# A minibinder for an ArsR family regulator

The target is an ArsR family transcriptional regulator from Oryzomicrobium.

Target sequence: MGGALQNTSPALGATGFNDAEIERTARVFQAIAHPLRLSIVCVLAEGEACVQDILASLRQCGVHTSQPNISQHLAMLYDRGILASRKEANRVIYGVRDTRLLDFMGLMRDVYCP

Starting binder: PSKERKELDKLIKEFKKLAEEVKEKAPNGEGFLKAANKLIELGEKATSEKAIKEVAESIREFIELFKKKLQ

A model of the two together, with the target as the first chain:
């Protein structure tokens, strides 16, 4: 009898897929189910960047948008806890907060930013 | 099974068919299939009504994203 396994709640041995984690992960998918937001997260998966750097990277991938539009999507991703930010001199630097998203972006890399 | 469970299971079937179509028709279609399988796994494992509803919404949004890719 696996006494330690039988005596533990499923929560002790169940990482990554309990219902609370499923809910959080599903909400991350909802937030990136938008072409521009997906592209922004792809750029930030490569490293921290300010809005101007994100714009430059998107242009290299053939994605054309405006700084106000990117700023709006960045704010949405920040408010949902997907991105973190810090102030550096006169710029706001964004990065991916949720490391599980980085694993997913590796799977999607070829789909949205060839 | 609950109404929410039944609705999610129907969405999973639709998404599987769409992901296979994207795999066959789109450049880099293997990536689409692998990503879809991750989301389907969440749906198959969800047991609470709230988790089921959240995954269903995610699948609905990704179905629309994948349909745009095929256009």
């Amino acid at each position: 009898m696996g006494g330690a396994l039988q005596n533990t709640s499923p929560a002790l041995g169940a990482t990554g897929f309990n219902d609370a984690e499923i809910e959080r992960t599903a909400r991350v998918f909802q937030a990136i189910a938008h072409p521009l937001r997906l592209s922004i997260v792809c750029v930030l998966a490569e490293g921290e960047a300010c809005v101007q750097d994100i714009l430059a990277s998107l242009r290299q991938c053939g994605v054309h948008t405006s700084q106000p539009n990117i700023s709006q999507h960045l704010a949405m991703l920040y408010d949902r806890g997907i991105l973190a930010s810090r102030k550096e001199a006169n710029r706001v630097i964004y990065g991916v907060r949720d490391t599980r998203l980085l694993d997913f972006m590796g799977l999607m890399r070829d789909v949205y930013c060839p | 099974p609950s109404k929410e469970r039944k609705e999610l299971d129907k969405l999973i079937k639709e998404f599987k068919k769409l992901a296979e179509e994207v795999k066959e028709k789109a450049p880099n279609g293997e990536g689409f299939l692998k990503a879809a399988n991750k989301l389907i796994e969440l749906g198959e494992k969800a047991t609470s009504e709230k988790a089921i509803k959240e995954v269903a919404e995610s699948i609905r949004e990704f179905i629309e994203l994948f349909k745009k890719k095929l256009q």

All structures and binding effects here are model predictions, and experiments might show otherwise.

## The polar surface around target R27

What does K45M/E54H do, given that binder K45 rests on target F17, while binder E54 forms a salt bridge with target R27 and hydrogen-bonds to Q30? The predicted effect is negative. M45 adds contact with target I22, and H54 hydrogen-bonds to target E23 and R27, but the salt bridge disappears. That loss may matter, though either edit could be responsible.

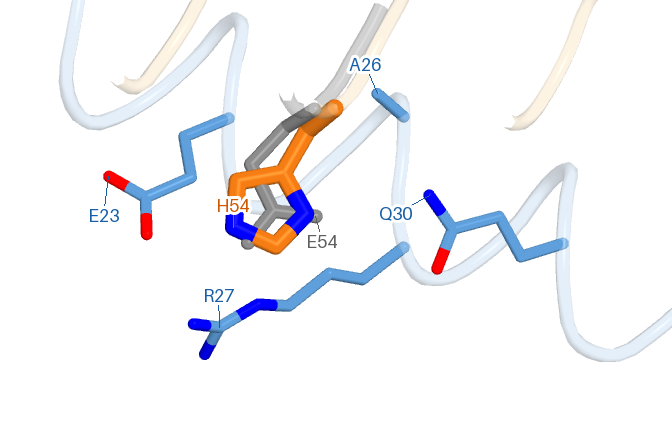
E54H near target E23, R27 and Q30, with the old side chain gray, the new one orange and target residues blue. Only one of the repeated predictions is pictured each time, with dashes for its possible hydrogen bonds; only those that persist from model to model count as bonds in the text.

Can E54Y alone stand in for that charged partner of target R27? This variant is predicted to bind far more weakly. Tyrosine lies against target E23 and R27 without the salt bridge or the hydrogen bonds to Q30, suggesting that an acid suits this spot.

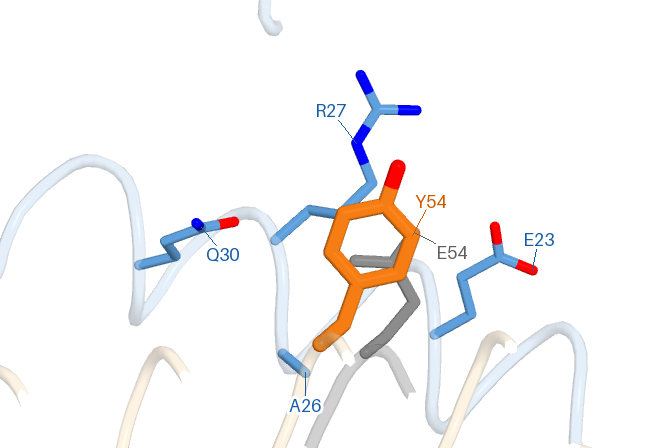
E54Y beside target E23, R27 and Q30.

## Helix 2 and the region of target F29

Binder K38 has no lasting contact with the target, so what comes of K38F? The edit is predicted to boost binding, and it joins the parent sequence. The ring meets target L12, G13, A14, T25 and F29, while binder E41 gains a hydrogen bond to the target A14 backbone. Phenylalanine probably fills a largely nonpolar recess that lysine leaves unused.

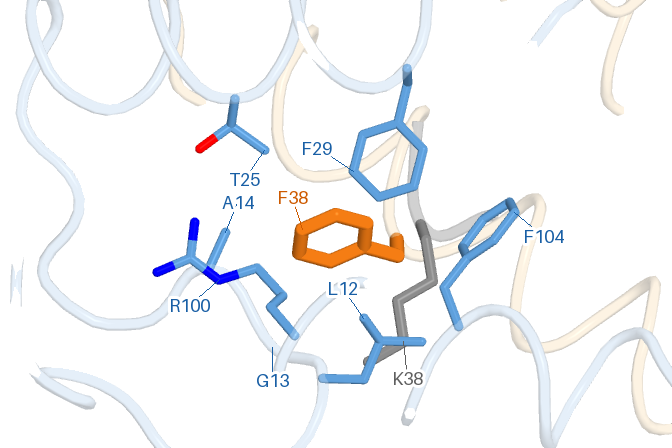
K38F among target L12, G13, A14, T25 and F29.

How does A35E/F38Y fare, changing that ring and a binder alanine that sits against target F104, L107 and M108? It is far inferior by the score, and the model finds no reliable bound arrangement. Burying a charge or a hydroxyl among nonpolar groups could be costly, but this step cannot separate the two.

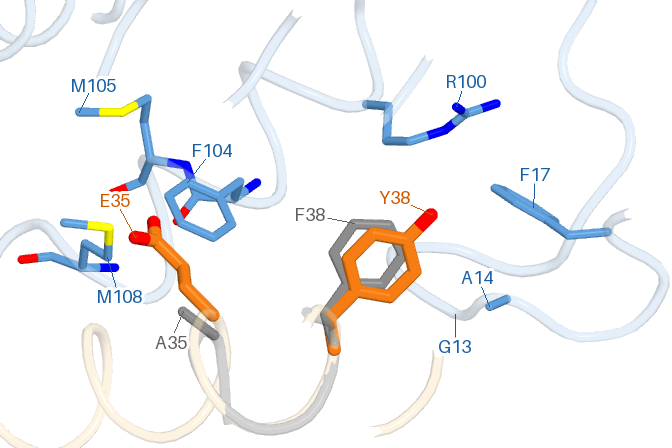
A35E/F38Y laid onto the parent pose, near target A14, F104 and M108.

What about F32L/F38K, where binder F32 touches target V111 and binder F38 occupies the recess? The pair is predicted to diminish binding. L32 still reaches target V111, whereas K38 only grazes target F29 and F104. Since this reverses K38F, losing the ring is the likely cause.

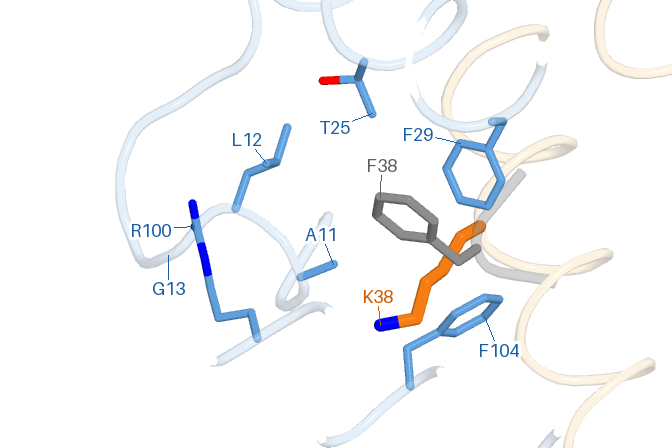
F38K near target L12, T25, F29 and F104.

Binder L39 leans on target F29, and binder S58 hydrogen-bonds to the backbone of target A26; what follows from L39A/S58Q? The predicted effect is strongly negative, with no dependable pose. Alanine may leave a cavity, or glutamine may crowd the space that serine occupied.

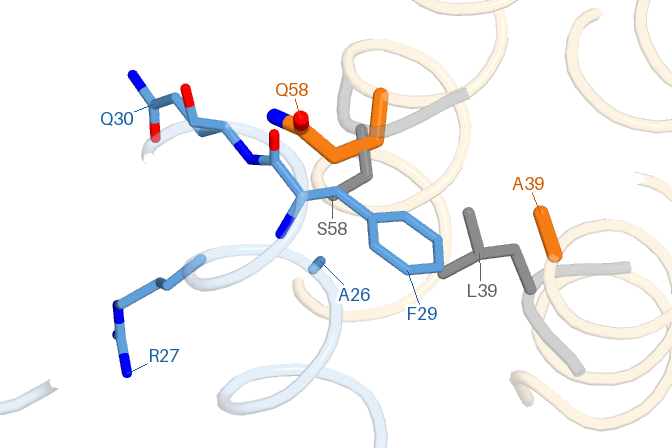
L39A/S58Q near target A26, F29 and Q30.

## Where helices 2 and 3 meet the target

What happens with F62M/K69L, when binder F62 nestles among target F29, I32, A33 and F104, and binder K69 hydrogen-bonds to the target V111 backbone? The variant is predicted to bind more weakly. M62 keeps only target F29 and A33, and leucine cannot supply lysine's hydrogen bond. Either loss could account for it.

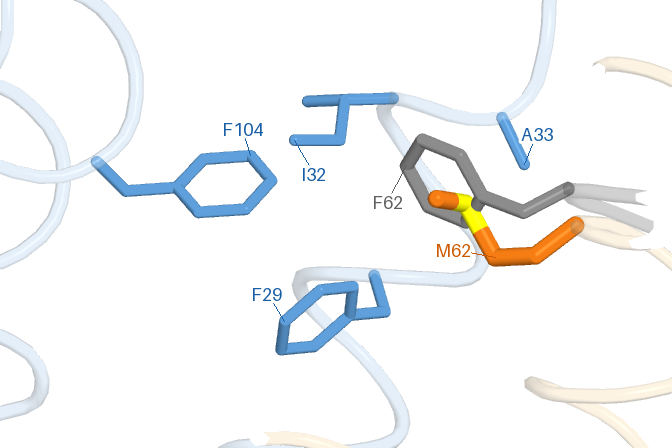
F62M among target F29, I32, A33 and F104.

Binder K45 now lies against target A14, so how does K45Q compare? It is inferior by the score. Glutamine hydrogen-bonds to the target A14 backbone and touches T15, while binder E41 loses its packing against A14. These small shifts do not clearly explain the result.

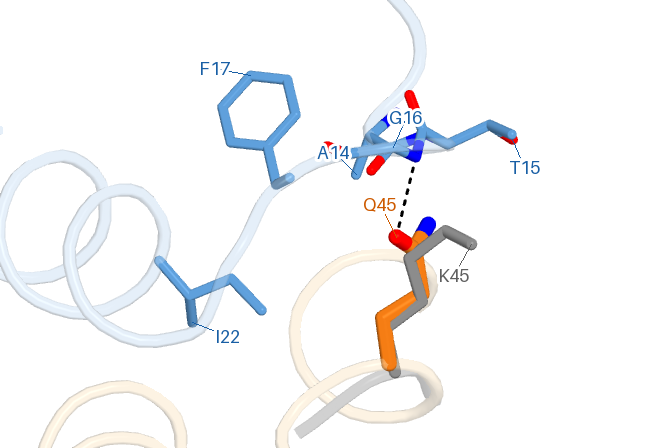
K45Q beside target A14, T15 and G16.

What does G31S/S58V bring, when binder G31 scarcely reaches target L107 and binder S58 bonds to the target A26 backbone? The predicted effect is positive, and both edits enter the parent sequence. S31 settles against target L107, and V58 contacts target A26, F29 and Q30. Compact nonpolar packing may be worth more than serine's hydrogen bond, though this step alone cannot assign the credit.

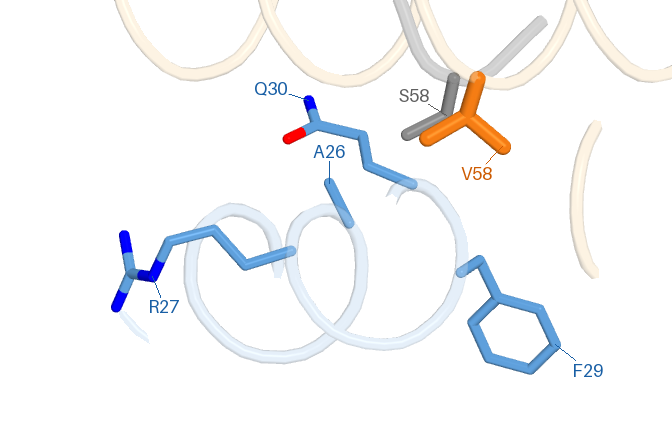
S58V against target A26, F29 and Q30.

How does the pocket of target F29, I32, A33 and F104 respond to the larger ring of F62W? The edit is predicted to diminish binding sharply. Tryptophan hydrogen-bonds to the target F29 backbone but loses F104, and binder S31, F32 and A35 lose contacts with target L107. The extra bulk probably shifts helix 2.

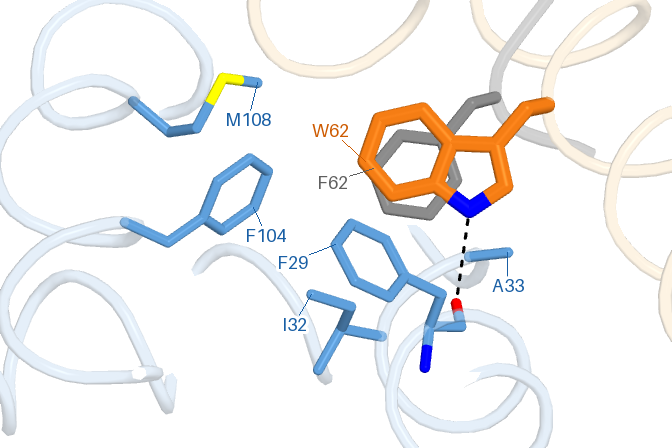
F62W among target F29, I32, A33 and F104.

With binder K45 still against target A14, what does K45Q do in the updated parent sequence? The predicted effect is about neutral, and lysine stays. Glutamine hydrogen-bonds to the backbone of target A14 and G16, and binder E41 again loses its packing there. In neither background do the added bonds yield a predicted gain.

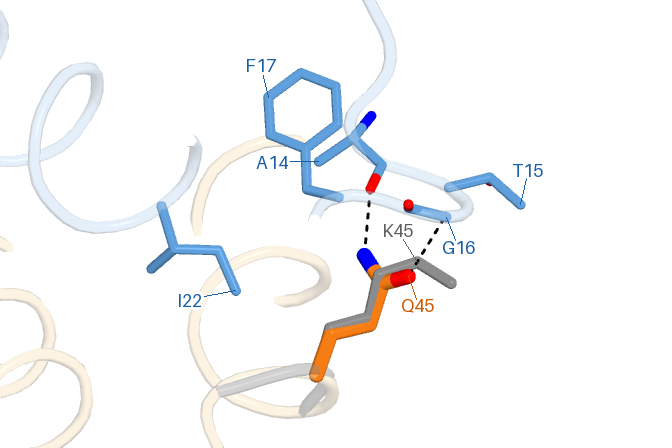
K45Q near target A14, T15 and G16.

Does A35V suit the spot where binder A35 meets target F104, L107 and M108? The variant is predicted to bind much more weakly. Valine keeps target L107 and M108 but loses F104, and contacts around target D110 rearrange. The space appears too tight for a branched side chain, even a nonpolar one.

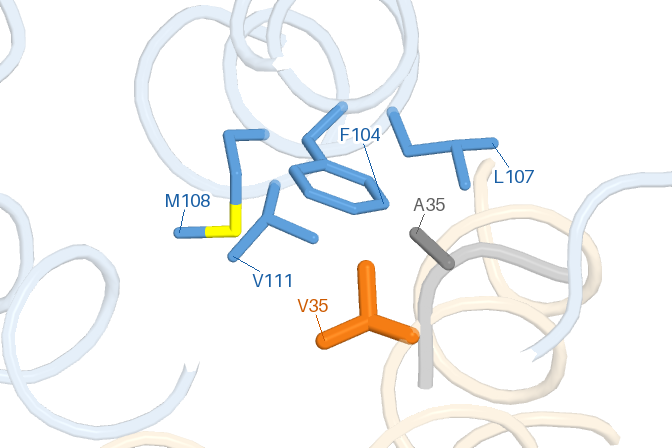
A35V beside target F104, L107 and M108.

What if F62W/K68E pairs tryptophan in the binder F62 pocket with a charge reversal at binder K68, which has no steady target contact? The combination is far inferior by the score. E68 also stays clear of the target, while W62 again loses target F104, and binder F32 loses its backbone bond to target L107. Tryptophan is the likely cause, as it does much the same alone.

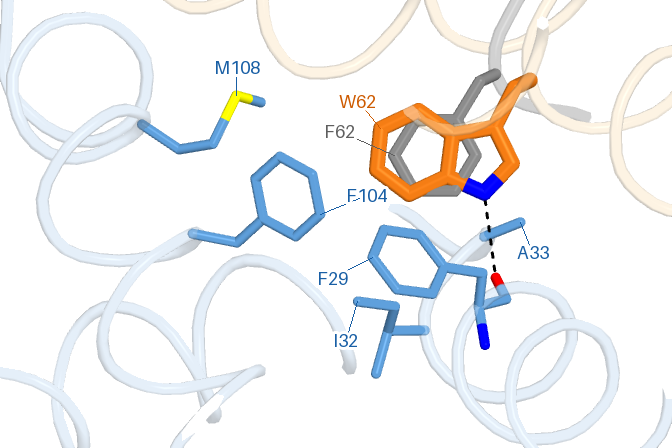
F62W near target F29, A33, F104 and M108.

Binder E61 lies against target A33; does removing its charge with E61Q matter? Predicted binding is essentially unchanged, and glutamate stays. Glutamine makes the same contact, so the charge seems unimportant here.

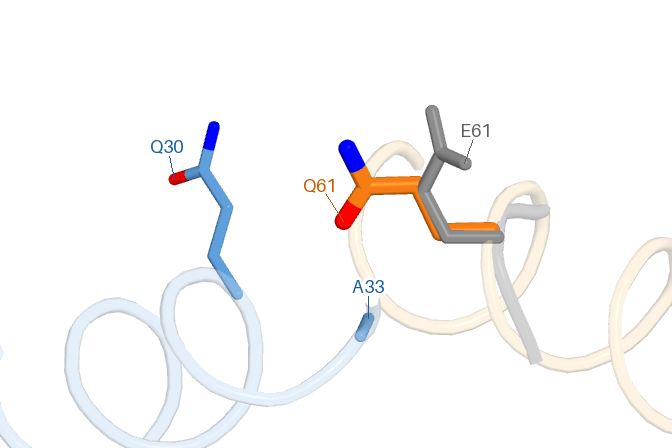
E61Q beside target Q30 and A33.

And F62D, which puts a small acid where the binder's ring meets target F29, I32, A33 and F104? The predicted effect is heavily negative. Aspartate gives up all those contacts and hydrogen-bonds to target Y112 instead. A charged group is probably a poor fit for so nonpolar a pocket.

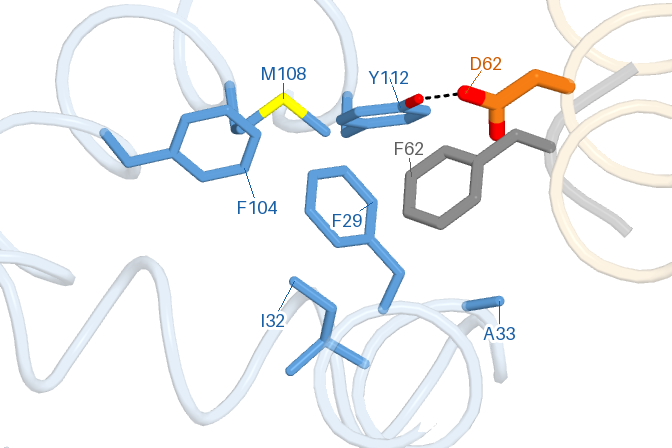
F62D with target F29, I32, F104 and Y112.

## The ends of the interface

What comes of S48P/K50M, when binder loop residue S48 hydrogen-bonds to target D19 and E23, and binder K50 touches E23 near the like-charged target R27? The pair is predicted to diminish binding. P48 still touches target D19, but its hydrogen bonds and those of binder T47 vanish, and M50 hardly reaches target E23. Proline lacks a backbone NH, which may unravel this network, though methionine could contribute.

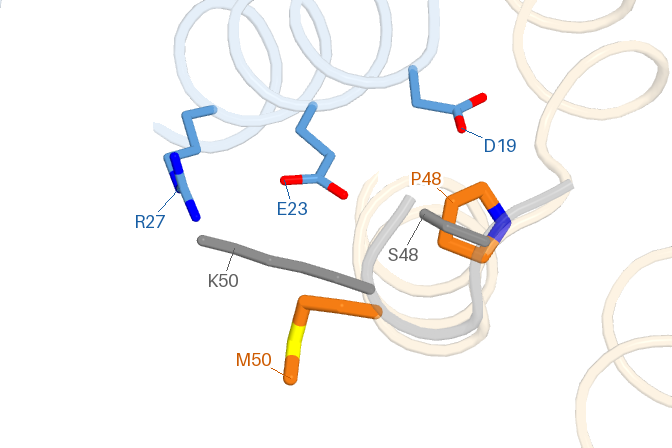
S48P/K50M near target D19, E23 and R27.

How does K16R/S31G fare, with binder K16 in helix 1 making no steady target contact and binder S31 against target L107? It is about level by the score, so the parent sequence stands. R16 remains clear of the target, and G31 only brushes L107. This suggests that S58V supplies most of the gain from G31S/S58V.

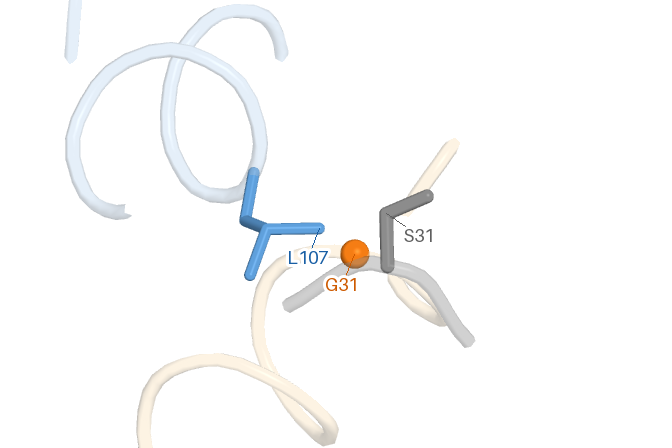
S31G beside target L107.

## What this target wants

The best design carries G31S/K38F/S58V. It is far superior to the start by the score, and its interface is modelled with confidence.

Final binder: PSKERKELDKLIKEFKKLAEEVKEKAPNGESFLKAANFLIELGEKATSEKAIKEVAEVIREFIELFKKKLQ

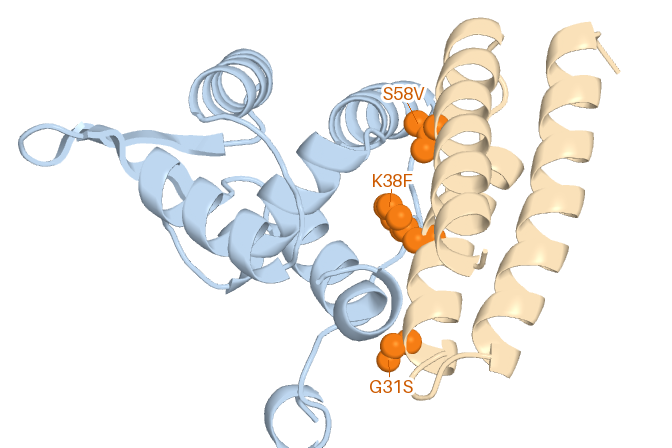
The final complex, with the target pale blue, the binder pale orange and side chains that differ from the start as orange spheres.

The predictions favor a closely fitted nonpolar core around target F29 and F104. In the binder, that means phenylalanine at 38 to reach the target's L12–A14 loop, phenylalanine at 62, alanine at 35, and probably valine at 58 and leucine at 39. Size appears to matter as much as hydrophobicity, since valine at 35 and tryptophan at 62 both bring large predicted losses.

Around that core, the predictions favor binder E54 paired with target R27, and apparently the hydrogen bonds from binder T47 and S48 to target D19. Binder positions 31 and 61 tolerate the mild changes tried, while glutamine at 45 offers no advantage. The designs to avoid put charge in the core, oversized side chains in its tight spaces, tyrosine at 54 or, less certainly, proline at 48.